Engineer: How does a binder grip a site where exposed hydrophobic side chains sit among acids, bases and small polar groups? The target is the bacillithiol system redox-active protein YtxJ, and the binder is a 79-residue minibinder.

Target: MNWINLTEEAQLEEINKNSAVKPQVIFKHSTRCSISKTAWNRVEKSDNLPDADYYYLDLITYRDISNKIPEIYGIEHESPQVIVIKDGKASYDADHFDITVDDLSEAIA

Starting binder: SNLSPEEQKSKNFLLLNRAHFYDLLRFYKEGDVTKRGAIKTLKYLIREMKAFIAAKKFAKDIDKLIKDTEKALKIVQAQ

Predicted starting complex, target first:
Amino acid sequence: MNWINLTEEAQLEEINKNSAVKPQVIFKHSTRCSISKTAWNRVEKSDNLPDADYYYLDLITYRDISNKIPEIYGIEHESPQVIVIKDGKASYDADHFDITVDDLSEAIA
Amino acid sequence: SNLSPEEQKSKNFLLLNRAHFYDLLRFYKEGDVTKRGAIKTLKYLIREMKAFIAAKKFAKDIDKLIKDTEKALKIVQAQ
């Protein structure tokens, strides 16, 4: 799996545009949090996630980008959080221990 | 001497869940975890630890963490 580092606000525009053609997935990772590390490890090591563009956001380093996502998609911020974007809308999000590979796979497909 | 496999599992479970508890509270205080997220996650941690104790005898320090987590849950719910 190749995760694209989300490090620039301009990438949010690209994500939104491409979501009309292909599912876009953002994993918001709190790199100092053990809950977030557990969730990231499960998702990052999975071999059975569907075809999509997968973005990794270090929300500690890129707080400004993280704060824009709720504004764009009208969803509540959480840390950690995974978001699936289709057709310019957040069709799915999950946080903390609700982040599972099976649920994410179903949401992307 | 060395910990039995069961004692090692209990220690690893304790250390991981203690880290989850403290990190959750830290990031809740810093505003990075919402009240809803904190309550949901504290309840989850309590359930997991109680299930672990029900299955294992070597759980004394886990009982203290459950009590501390239950106290934190009540405090967060009152805010």

Analyst: Every structure and outcome here is computed, with nothing measured in a lab. The binder's first helix meets the target's Arg32 to Ile35, its loop reaches target Glu76 to Ser79, and its second helix covers target Asp95 to Asp98. Each trial is compared with the baseline, the best design so far.

Engineer: After Arg26→Lys and Leu45→Phe, does the binder bind more or less avidly?

Analyst: Far less avidly, the prediction suggests. Lys26, in the first helix, no longer sits against the like-charged target Arg32. Phe45, in the second, keeps leucine's contact with target Phe97 and adds Ile35. Meanwhile, binder Asp32 loses its hydrogen bonds to target His77 and Ser79. Neither substitution can be blamed alone.

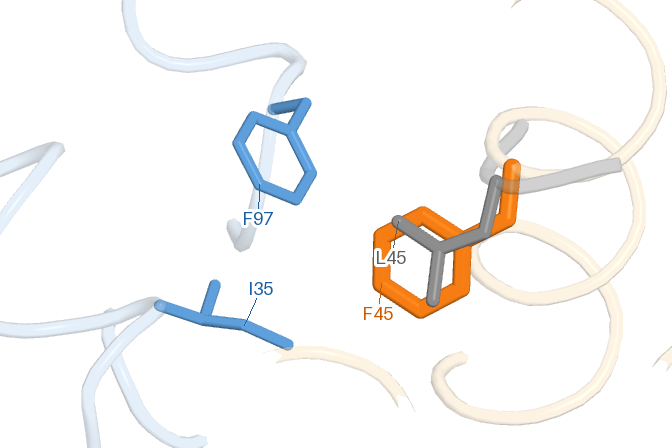
Leu45→Phe beside target Ile35 and Phe97, with the old side chain gray, the new one orange and target residues blue. Here and below, any dashes link polar atoms that lie close in one sampled model; the text counts only contacts that most of the models share.

Engineer: Would Tyr44→Thr bind more weakly than the baseline, or more strongly?

Analyst: More weakly, by prediction. This second-helix position still touches target Phe97, but threonine presumably covers it less well than an aromatic ring does.

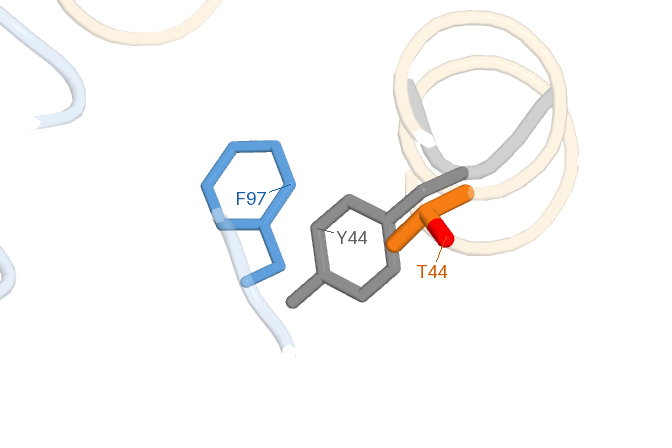
Tyr44→Thr beside target Phe97.

Engineer: Up, down or flat: how do His20→Tyr and Asp23→Ser affect binding?

Analyst: Predicted binding goes far down. In the first helix, Tyr20 keeps histidine's packing but hydrogen-bonds to target Thr38 instead of Ser34. Ser23 keeps aspartate's bond to the target Ser34 backbone, but loses the Ser34 side chain and Cys33. Binder Ala19 and Asp32 also lose hydrogen bonds, so the pair seems to unsettle a wider polar network.

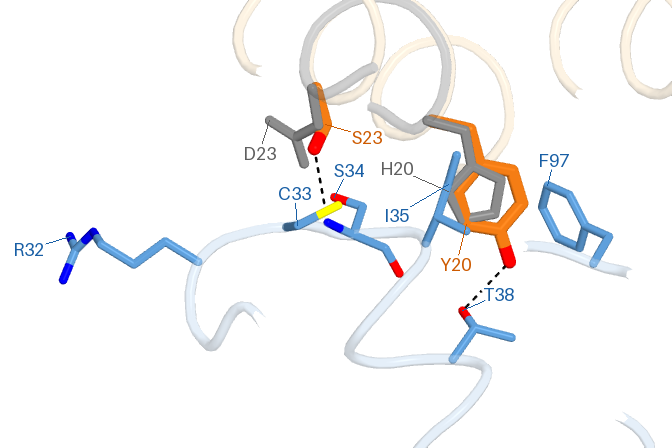
His20→Tyr and Asp23→Ser near target Cys33, Ser34, Ile35, Thr38 and Phe97.

Engineer: What do Val33→Leu and Leu45→Val do to the strength of the complex?

Analyst: They weaken the modelled complex greatly. In the loop, Leu33 rests against target His96, which valine only grazes, but the shortened Val45 nearly loses target Phe97. Binder Asp32 also gives up its hydrogen bonds to target His77 and Ser79. Either substitution could be responsible.

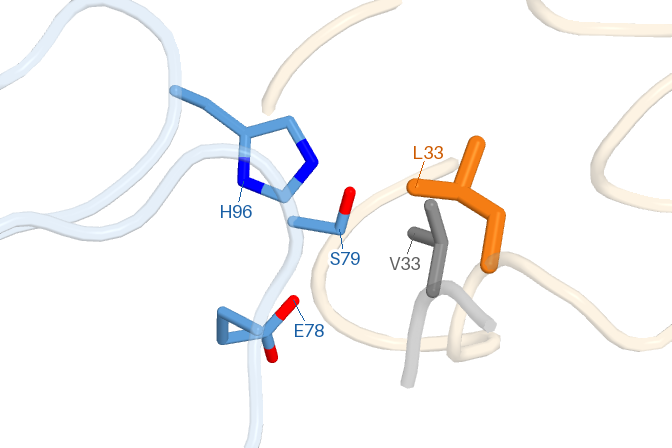
Val33→Leu near target Glu78, Ser79 and His96.

Engineer: Tell me what His20→Asp with Leu45→Val does to affinity.

Analyst: It lowers predicted affinity sharply. No reliable bound arrangement emerges, so the new contacts are unknown. Plausibly, a carboxylate suits target Ile35 and Phe97 poorly compared with histidine, while valine offers Phe97 less surface than leucine.

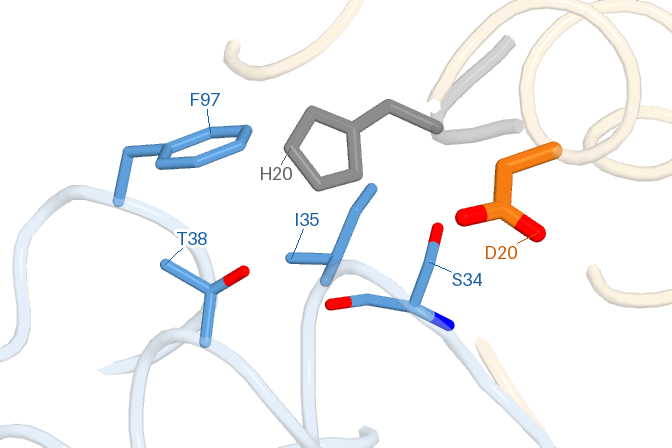
His20→Asp, laid onto the earlier design's pose, near target Ser34, Ile35, Thr38 and Phe97.

Engineer: Is the Gly37→Ser variant a stronger binder?

Analyst: Yes, it is predicted to be stronger, and it becomes the baseline. Glycine, early in the second helix, offers only a backbone hydrogen bond to target Glu78. Serine bonds to both Glu78 and Asp95, and its small hydroxyl probably suits these acids. Binder Asp32 rearranges to lie against target His77 and Ser79, although binder Arg36 loses its salt bridge to Glu78.

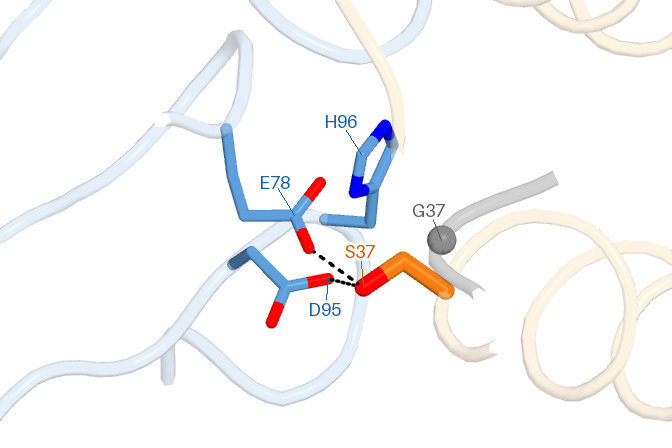
Gly37→Ser near target Glu78, Asp95 and His96.

Engineer: After His20→Thr, is binding more or less avid?

Analyst: Much less avid, as modelled, and the binder cannot be placed with confidence. Histidine hydrogen-bonds to target Ser34 while touching Ile35 and Phe97, and threonine is probably too short to do both jobs.

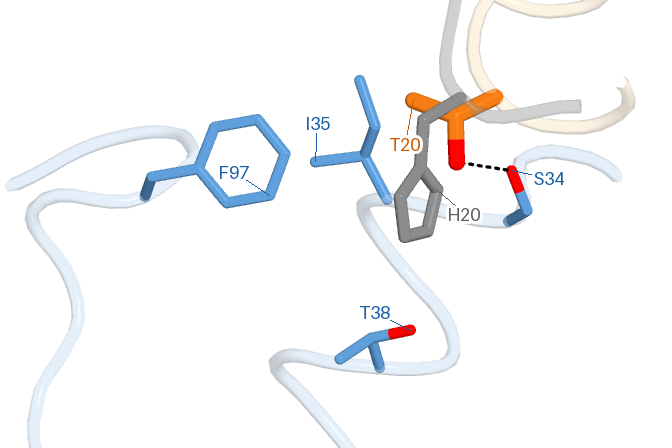
His20→Thr near target Ser34, Ile35, Thr38 and Phe97.

Engineer: Would Thr34→Tyr with Lys40→Asn be weaker or stronger?

Analyst: Weaker, the prediction says. In the loop, Tyr34 leans on target His77, giving up threonine's contact with Glu76 and hydrogen bonds to Glu78. In the second helix, neutral Asn40 loses lysine's salt bridges to target Asp95 and Asp98. Binder Arg36 gains bridges to target Glu78 and Asp95, apparently without making up for the combined losses.

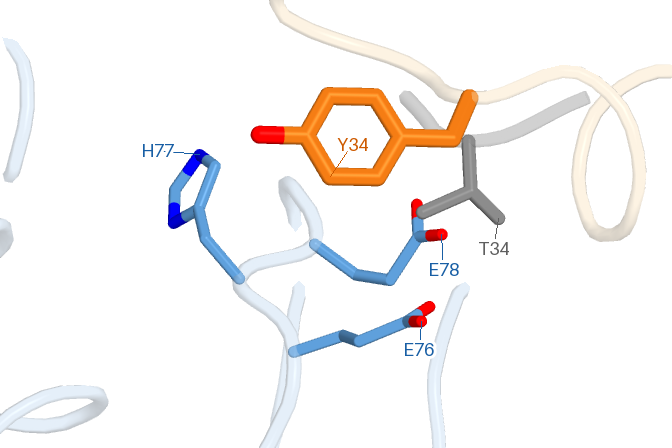
Thr34→Tyr near target Glu76, His77 and Glu78.

Engineer: Does Phe27→Val send binding up, down or leave it flat?

Analyst: Up, as computed, so Val27 joins Ser37 in the baseline. The first-helix phenylalanine lies against target Arg32 and Cys33, whereas valine merely brushes target Ser79. Binder Leu24 also loses contact with target Ile35. The contacts don't explain the gain, though a bulky ring may fit awkwardly here.

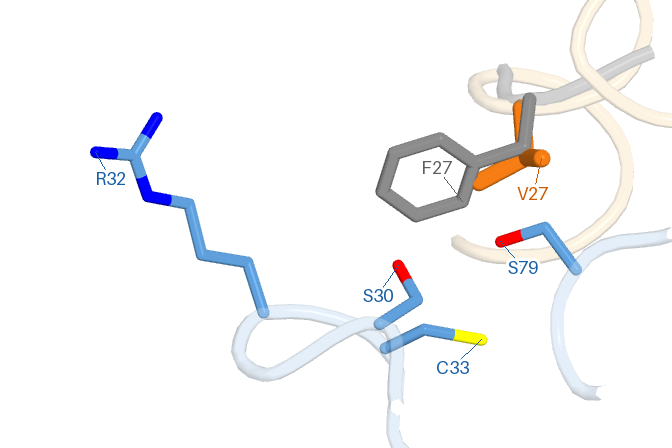
Phe27→Val near target Ser30, Arg32, Cys33 and Ser79.

Engineer: What does Val27→Asp do to the complex?

Analyst: It is predicted to weaken it. Asp27 replaces valine's glancing contact with a salt bridge to target Arg32, and binder Glu30 forms one too. However, binder Arg26 now presses against that same arginine. Repulsion, or the cost of stripping water from the charges, may offset the bridges.

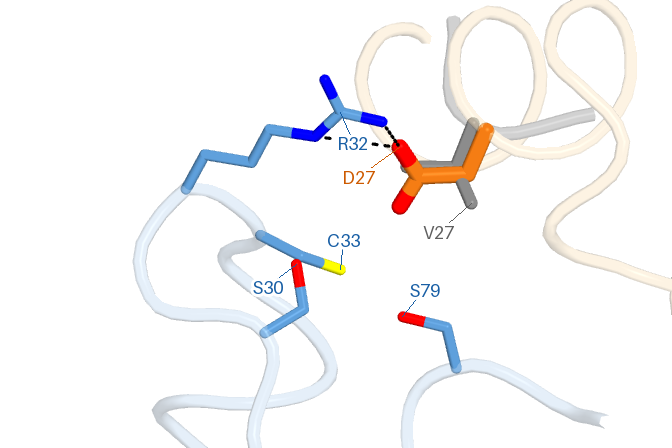
Val27→Asp near target Ser30, Arg32, Cys33 and Ser79.

Engineer: Tell me how Lys11→Leu with Val27→Asp changes affinity.

Analyst: It lowers the expected affinity. Position 11, in the first helix, has no lasting target contact as either residue. Asp27 produces the same charged cluster around target Arg32, and leucine brings no evident rescue.

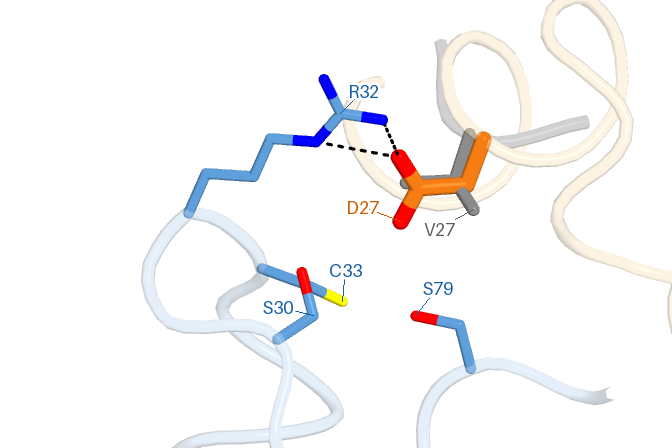
Val27→Asp beside target Ser30, Arg32, Cys33 and Ser79.

Engineer: Is Tyr44→Phe a stronger binder?

Analyst: No, it is predicted to bind about as well, so tyrosine stays. Both rings sit against target Phe97. Taken with the threonine result, this suggests that the ring matters and its hydroxyl adds little.

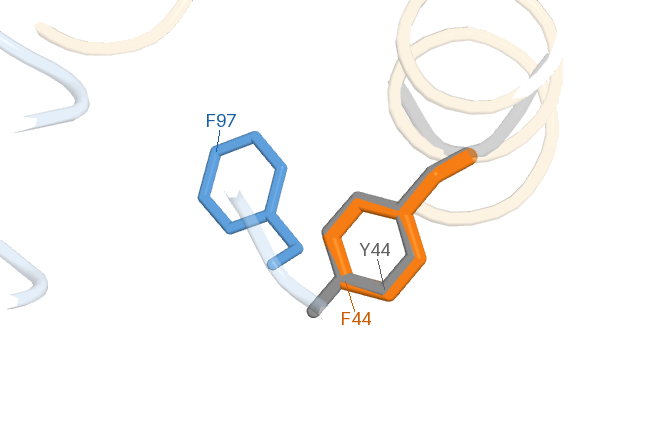
Tyr44→Phe beside target Phe97.

Engineer: Does Thr41→Val make binding more or less avid?

Analyst: Far less avid, by prediction. Both second-helix residues contact target His96 and Phe97, and binder Leu24 even regains target Ile35, so the contacts don't account for the drop. Because the side chains are similar in shape, threonine's hydroxyl may have some unseen role.

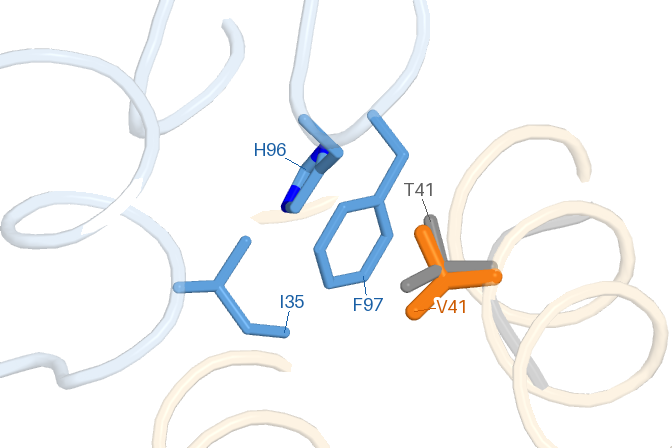
Thr41→Val near target Ile35, His96 and Phe97.

Engineer: Would Arg18→Ile with Val27→Asp bind more weakly or more strongly?

Analyst: More strongly, as modelled, and both enter the baseline. Asp27 again pairs with target Arg32, joined by binder Glu30 and Arg26. Since Val27→Asp alone does worse, Ile18 makes the difference in this pairing. Yet neither arginine nor isoleucine at that first-helix position holds a target contact, so the effect is presumably indirect.

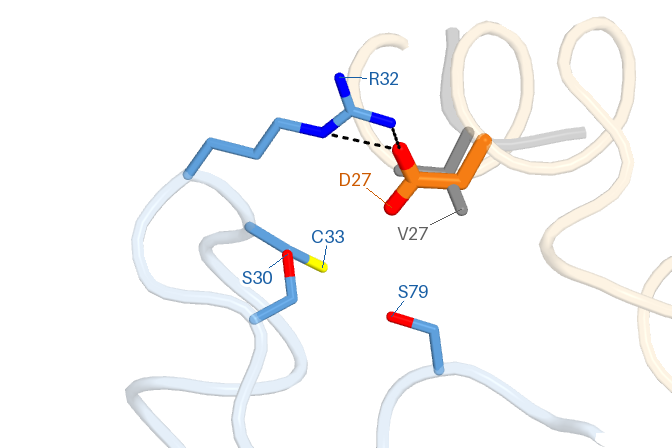
Val27→Asp with target Ser30, Arg32, Cys33 and Ser79.

Engineer: Up, down or flat for Arg26→Tyr with Asp27→Tyr?

Analyst: Computed binding goes down. Tyr26 removes a like-charge pairing, but also arginine's packing against target Arg32 and its hydrogen bond to that backbone. Tyr27 trades a salt bridge for contact with target Cys33, and binder Glu30 and Asp32 lose their bridges to target Arg32. Dismantling that cluster is the likely cost.

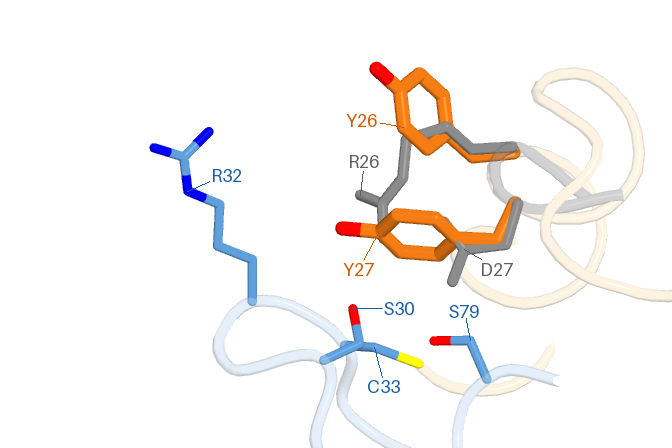
Arg26→Tyr and Asp27→Tyr near target Ser30, Arg32, Cys33 and Ser79.

Engineer: What does Ser37→His do to the strength of the complex?

Analyst: It weakens the predicted complex severely, leaving no dependable binding geometry. A ring probably cannot fit where serine bonds to target Glu78 and Asp95, a spot that also accepts glycine.

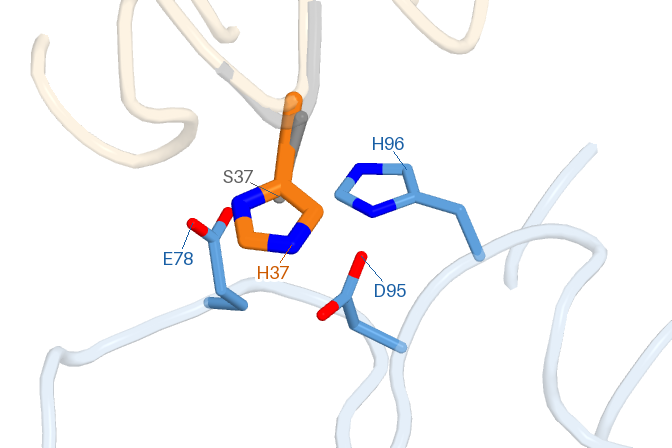
Ser37→His near target Glu78, Asp95 and His96.

Engineer: Tell me what Asp27→Trp with Thr41→Ile does to affinity.

Analyst: It lowers modelled affinity greatly, and the binder's placement becomes uncertain. Tryptophan cannot keep aspartate's salt bridge to target Arg32, while isoleucine removes a hydroxyl and adds bulk beside target His96 and Phe97. Their effects cannot be separated.

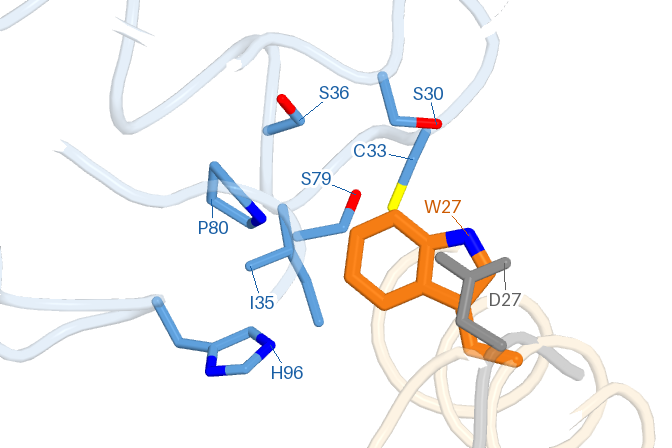
Asp27→Trp near target Ser30, Cys33, Ile35, Ser79 and His96.

Engineer: Which design is best overall?

Analyst: The one carrying Arg18→Ile, Phe27→Asp and Gly37→Ser. It is predicted to bind far better than the start, with a confidently modelled interface.

Final binder: SNLSPEEQKSKNFLLLNIAHFYDLLRDYKEGDVTKRSAIKTLKYLIREMKAFIAAKKFAKDIDKLIKDTEKALKIVQAQ

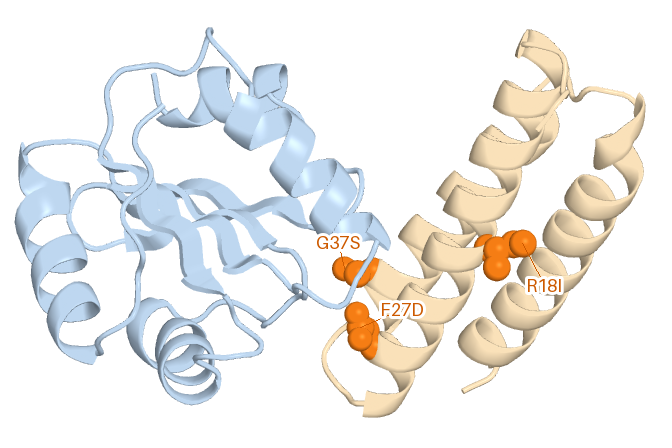
The final complex, with the target pale blue, the binder pale orange and side chains that differ from the start as orange spheres.

Engineer: So what does this target want from a binder?

Analyst: On the first helix, the predictions favor His20 and Asp23 hydrogen-bonding to target Ser34, with the histidine also touching Ile35 and Phe97. Around target Phe97, they favor an aromatic ring at binder position 44, threonine at 41 and probably leucine at 45, although that leucine is only changed in pairs.

Facing the target's acids, they favor a small hydrogen-bond donor, serine, at 37, with less direct support for Thr34 and Lys40. Binder Asp32 holds the loop against target His77 and Ser79. Position 27 depends on context: valine does better than phenylalanine, and aspartate facing target Arg32 comes out ahead only alongside Ile18.

The predictions argue against replacing His20, adding bulk at 37, removing the ring at 44 or making 41 purely hydrophobic. They also caution against counting on a new salt bridge alone to improve binding.